The binder covers a broad face of a single-stranded DNA-binding protein from Ligilactobacillus, made mostly of strands, with loops at the edges. This 78-residue minibinder lays its second helix across that face and pairs its third strand with one of the target's. All structures and binding outcomes here are computed, not measured.

Target sequence: MNQFAGIGRLTKDVQIRQTSSGKSVGSFTLAINGYNDHTDFIRCQIWDKRADNLAKFTHKGSQIGVTGRINTGSYQDRDGKTVYTTDVVVGQFDLLDPKQDKPDPYNQQNVDDGGVNGPQTDDGQQIDIQDDDLPF

Starting binder: DYLFRELRKIYAEYGVEVLKVVAEPDGDYVIYTIYIRDLKTGKILINELNIDADVDDDDFIIGRAWNRLLMYVEASNQ

Modelled complex:
């Protein structure tokens, strides 16, 4: 079994390239926070419509969940030292940031689940993103 | 060769010349060894990819190489 799963934030906007046959490929790095301010950086690659959707709906700092397969390789750095690499080919991603187009004047969080002046709770924690704009 | 031509084009965008690409089977994988010259330093170096042996899509290999190239370039800018 070869499976990666992680939650992190993009270190910069996704880099997107089209192959000569028109396939989309994206490259990005996740910053995954651990304990005591430790951060791991995982290079990821994403393909096709998922790459296009990820680039469309995320930016530097966006929090996402990623599942995929681990791949290995190496490169020699400019000093000739071999650096062994591990990266992830993404199968699926989840957008984890709340998105809000503007401040909601009805977002009164006296929502100790009491919902008083109408049930204006923090329902806006989910962004109304249409399914045809997402890879899942 | 489409793979070599496309890799040469992509790597050149980053100041890197592709000299040679070698593919060697290794069990369930094919190891692609990309010999490069970094045009800033003149050094000849290697990028290496492990690709599942059942992959027959040159575009996938090209994308994997691009991801490796980005890692090299970003480390070199540090």

## R68L

In the second helix, R68 packs on the target's G73, Y75 and T85, hydrogen-bonds to T85 and forms a salt bridge with D87. Is the binder improved by R68L? It appears so: predicted binding strengthens, and the edit is kept.

Leucine gives up the polar bonds and rests on target S74, Y75 and T85, while binder R64 gains a hydrogen bond to the target's T72 backbone. This patch probably prefers nonpolar cover to a partly buried charge.

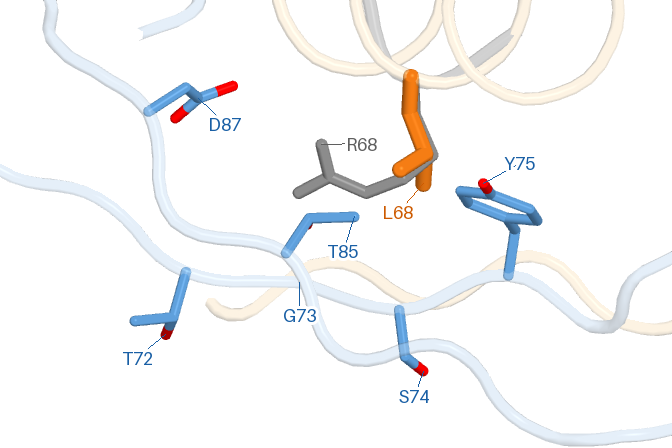
R68L beside target Y75, T85 and D87, with the old side chain gray, the new one orange and target residues blue. These views use one predicted model apiece and draw its polar contacts as dashes; the description keeps to bonds found in a majority of the models.

## L68M

Does replacing that leucine, on target S74, Y75 and T85, with methionine make a weaker binder? Not weaker, just equivalent in the prediction, so leucine stays.

Methionine covers the same residues plus target G73. Either medium-sized nonpolar side chain seems to serve.

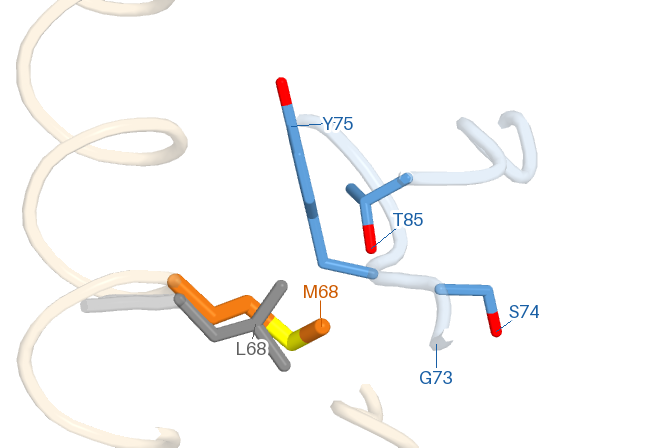
L68M with target G73, S74, Y75 and T85.

## L19K, D59F, W66K and S76A

W66 lies across target Q15 to R17 and V25 to S27, and D59 hydrogen-bonds to target T19 and S21. S76 grazes the target, and L19 has no steady contact. Would this candidate, if built, beat the best design so far? Probably not; it is predicted to fall far short.

No reliable bound arrangement emerges, so new contacts cannot be read. Losing the broad tryptophan ring is a plausible cause, but lysine at 19 could also disturb the binder's fold.

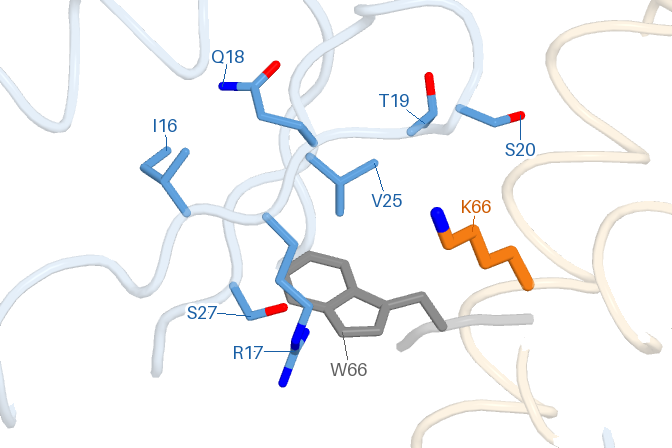
W66K with target I16, R17, V25 and S27.

## I44M, R64Q, N67H and L68I

R64 hydrogen-bonds to target N71 and the T72 backbone, and N67 to target S27 and D87. L68 covers its patch, while I44 just brushes target Q76. Do these edits reduce the binder's hold? Yes, the predicted hold is reduced.

H67 keeps both bonding partners. Q64 bonds to target Q45 and N71 but misses T72, and I68 shifts from target S74 to G73. Either shift may cost something.

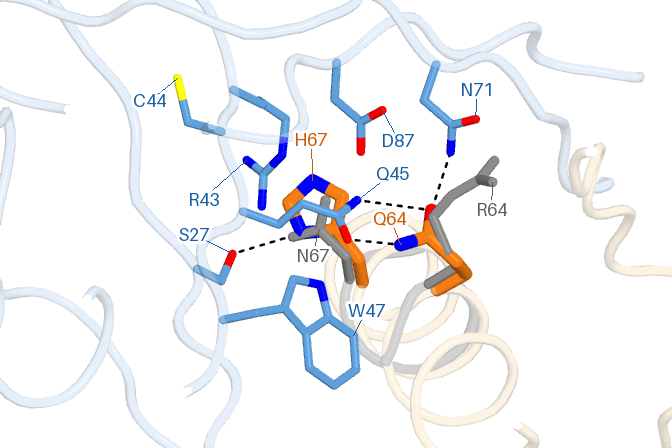
N67H and R64Q with target S27, Q45, N71 and D87.

## E48K

On the third strand, E48 pairs backbone to backbone with target S74. Does E48K leave binding unchanged? Yes, the prediction is about level, and the edit is not kept.

Lysine makes the same pairing, which likely explains why reversing the charge matters so little.

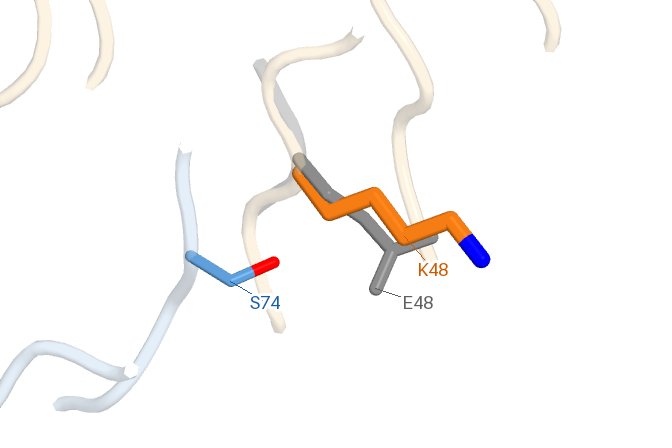
E48K with target S74.

## N47Q

Next door, N47 only skims target S74, Y75 and Q76. Does N47Q improve the binder? It appears not; predicted binding hardly moves, and asparagine stays.

The longer glutamine packs on target Y75, but contacts elsewhere come and go, with no evident net gain.

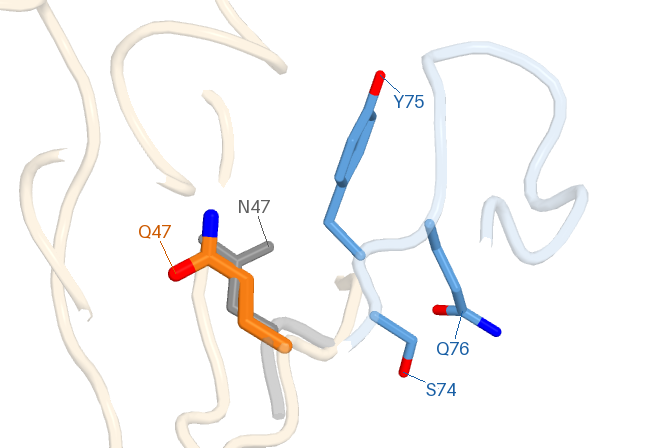
N47Q with target S74, Y75 and Q76.

## F60Y, R64S, L70I and E74D

F60 rests on target W47 and V89, and R64 bonds to target N71 and T72. L70 touches target Q15, and E74 forms a salt bridge with target R43. Is this candidate a weaker binder? No, it is predicted to be equivalent, and is set aside.

S64 bonds only to target Q45, but Y60 keeps the ring's packing and bonds to target N71, perhaps compensating. I70 packs on target R43, and D74 preserves the salt bridge.

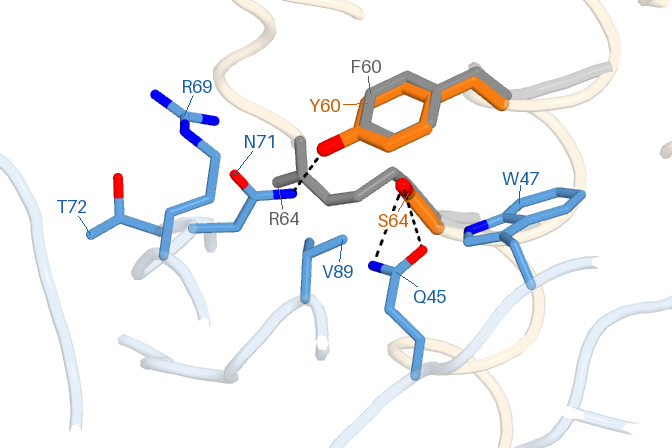
F60Y and R64S with target Q45, W47, N71 and V89.

## D57E, L68W, E74Q and S76A

D57 and E74 form salt bridges with target K23 and R43, respectively. L68 sits on target S74, Y75 and T85, and S76 grazes target R78. Would these edits outdo the best design so far? Probably not; predicted binding drops sharply.

E57 keeps its bridge and A76 packs on target R78, but Q74 loses steady contact and W68 touches only target Y75. Binder N50 also loses its bonds to target T72. Tryptophan may be too bulky here, though the lost charge could contribute.

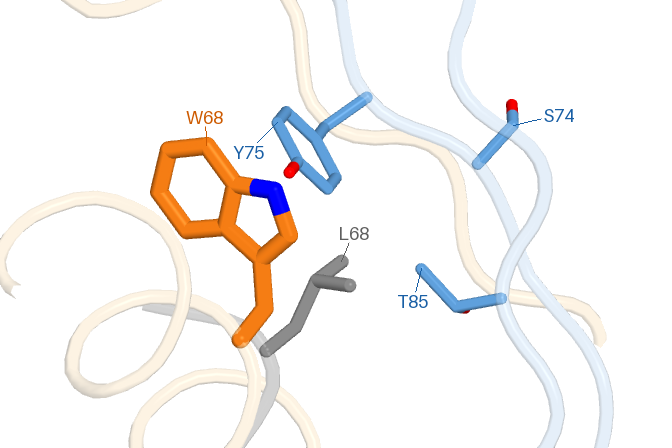
L68W with target S74, Y75 and T85.

## G63F

G63, in the second helix, barely meets target V25, Q45 and W47. Does G63F loosen the binder's hold? Yes, the modelled hold is weaker.

Phenylalanine packs on all three, plus target I46 and V89. More contact need not mean a better fit: the ring may crowd a spot where the helix has to lie close.

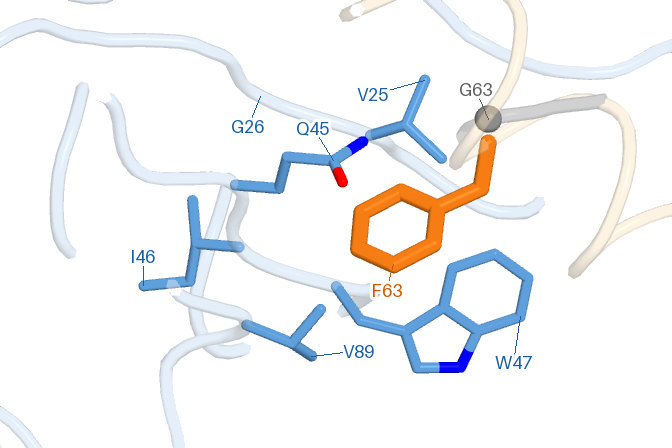
G63F with target V25, Q45, W47 and V89.

## E74K

E74 pairs with the target's positively charged R43. Does E74K leave binding as it is? No, predicted binding goes down.

Lysine finds no steady partner. Unlike the reversal at 48, this one breaks a salt bridge, and it probably brings repulsion from target R43 and K12.

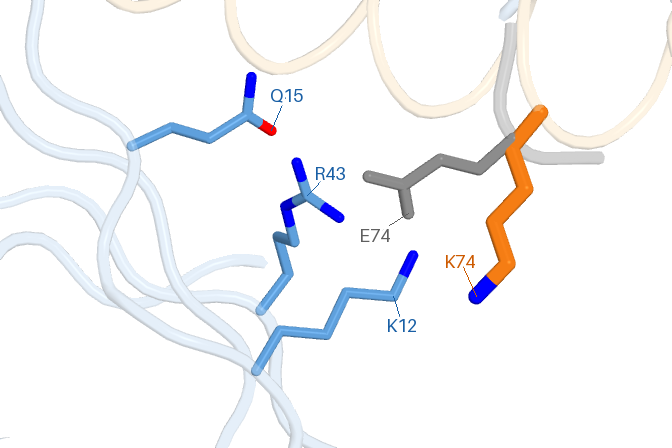
E74K with target K12, Q15 and R43.

## K9T, I10Y, D59S and M71S

I10 packs on target R17, and M71 on target R43 and T85. D59 bonds to target T19 and S21 and lies against K23, while K9 has no steady contact. Do these edits improve the binder? It appears not; predicted binding worsens.

Y10 stays on target R17, S59 keeps only the bond to target S21, and S71 bonds to target R43 and touches Y75. The two small serines may cover too little surface.

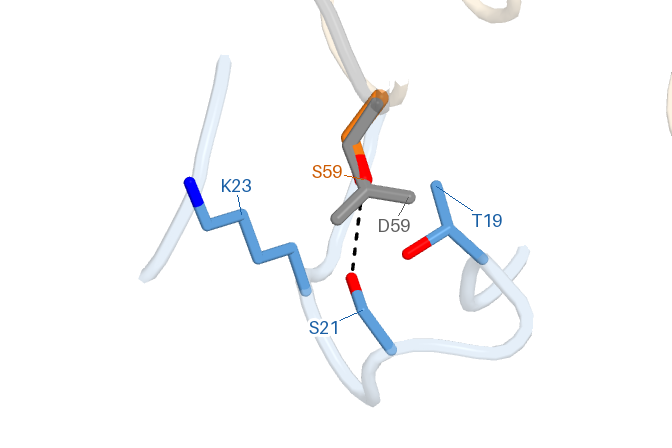
D59S with target T19, S21 and K23.

## T41I, I46R, E48K and Y72R

I46 and E48 pair through their backbones with target Q76 and S74. Y72 packs on target Y75 and D77, and T41, in a loop, has no steady contact. Does this set make a weaker binder? Not weaker; predicted to be stronger, in fact, and all four edits are carried forward.

The strand pairing survives, and I41 packs on target R78. R72 keeps contact with target Y75 and bonds to the Q76 backbone, although it and binder K40 sit near the like charge of target R78. The added contacts may explain the gain, but no single edit can be credited; E48K alone made little difference.

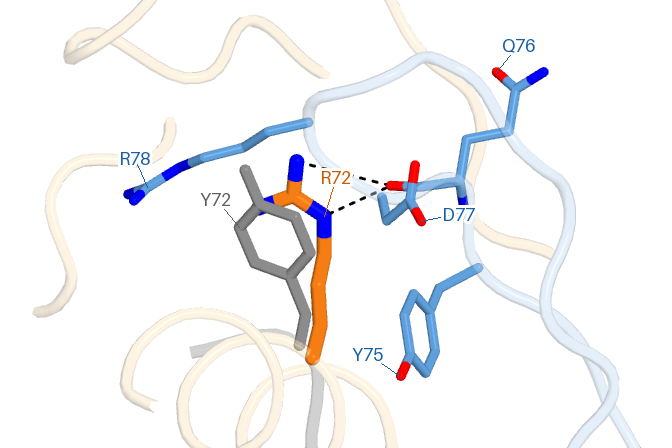
Y72R with target Y75, Q76, D77 and R78.

## E6Q, F60Q, R64I and E74D

E6 bonds to target S20, and F60 covers target W47 and V89. R64 bonds to target N71 and T72, while E74 now bridges target K12 and R43. Would this candidate beat the best design so far? Probably not; it is expected to trail by a wide margin.

Q6 keeps a bond to target S20, but Q60 and I64 scarcely reach the target, and D74 loses its salt bridges. Since aspartate kept a bridge earlier, the weakened contacts at 60 and 64 are the likelier cause.

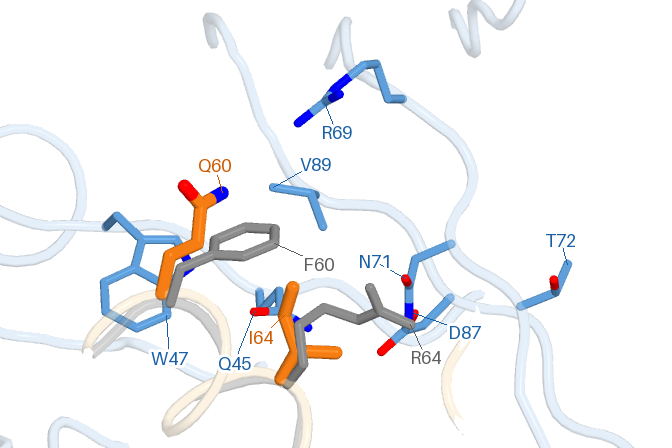
R64I and F60Q with target Q45, W47, N71 and V89.

## K40Q

K40, in a loop, packs on target R78 despite their shared positive charge. Does K40Q reduce the hold? No, the computed hold is about the same, and lysine stays.

Glutamine keeps the packing and adds a hydrogen bond. Water may screen the charges at this edge, leaving little repulsion to relieve.

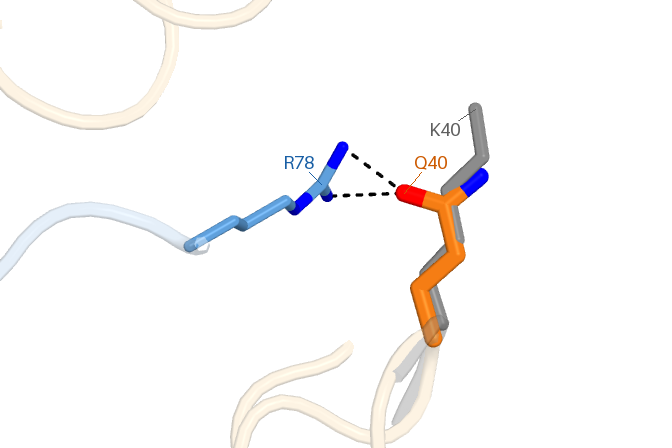
K40Q with target R78.

## K40Y, R64N, L70Q and M71W

K40 touches target R78, R64 bonds to target N71 and T72, and M71 packs on target R43, T85 and D87. L70 makes only glancing contact. Is binding unchanged by these edits? No, the prediction falls steeply.

Y40 and Q70 touch much as before. N64 bonds only to target Q45, and W71 bonds to target D87 but leaves T85. Bulk at 71 may unseat the helix, and this time no Y60 takes over the bond to target N71.

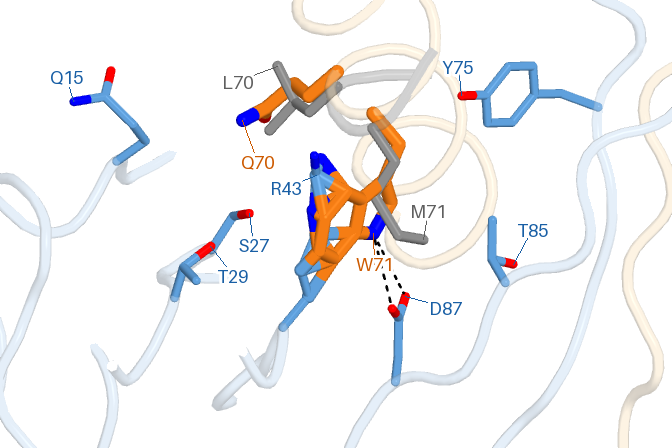
M71W and L70Q with target Q15, R43, T85 and D87.

## Y2R, I62L, R64M and R72K

Y2 bonds to the target's S21 backbone, R64 to target N71 and T72, and R72 to the target's Q76 backbone. I62 has no steady contact. Is the binder improved by these edits? It appears not; modelled binding weakens.

R2 bonds to target S20 and K72 keeps its backbone bond. M64 packs on target Q45, N71 and V89 without hydrogen bonds, and binder D38 loses a salt bridge to target R78. These polar losses may be responsible.

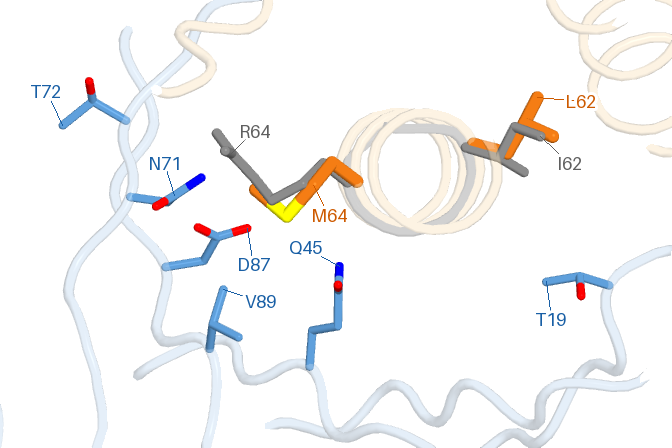
R64M and I62L with target Q45, N71, T72 and V89.

## R5K

R5, in the first helix, has no steady contact with the target. Does R5K make a weaker binder? Not weaker, just equivalent as computed, so arginine stays.

Lysine makes no steady contact either and keeps the charge, so there is likely little for the target to sense.

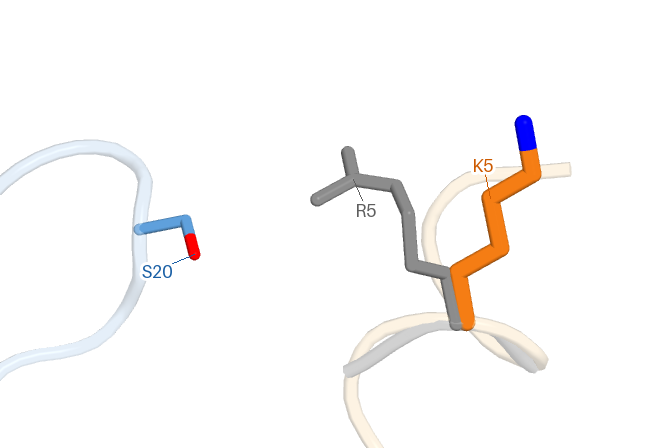
R5K with target S20.

## What the target wants

The best design overall carries T41I, I46R, E48K, R68L and Y72R. It is predicted to bind far better than the start, with a confidently modelled interface.

Final binder: DYLFRELRKIYAEYGVEVLKVVAEPDGDYVIYTIYIRDLKIGKILRNKLNIDADVDDDDFIIGRAWNLLLMRVEASNQ

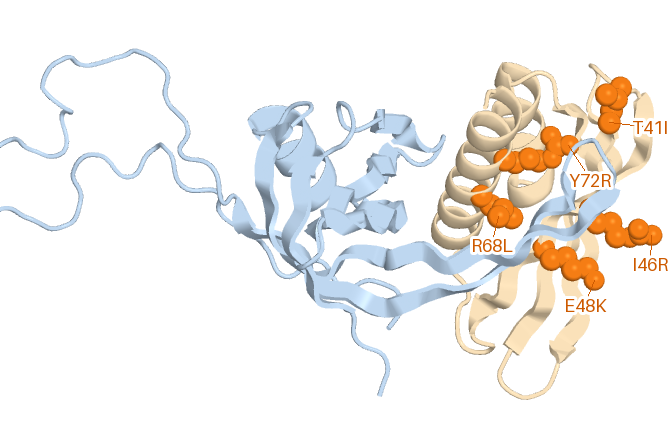
The final complex, with the target pale blue, the binder pale orange and side chains that differ from the start as orange spheres.

The predictions favor a closely seated second helix. Single edits support leucine or methionine at binder position 68 against target Y75 and T85, glycine over a large ring at 63, and an acid at 74 facing target R43.

Grouped edits suggest, less firmly, keeping W66 across target R17 and V25, an aromatic ring at 60 on target W47 and V89, D59 by target T19 and S21, and methionine at 71. They also favor a hydrogen bond to target N71, from R64 or possibly Y60.

Binder positions 46, 48 and 50 pair with target Q76, S74 and T72 through the backbone, which leaves some freedom of side chain at 46 and 48. I41 and R72 extend the interface toward target R78. The predictions argue against phenylalanine at 63 and lysine at 74, and more tentatively against tryptophan at 68 or 71 and nonpolar residues at 64.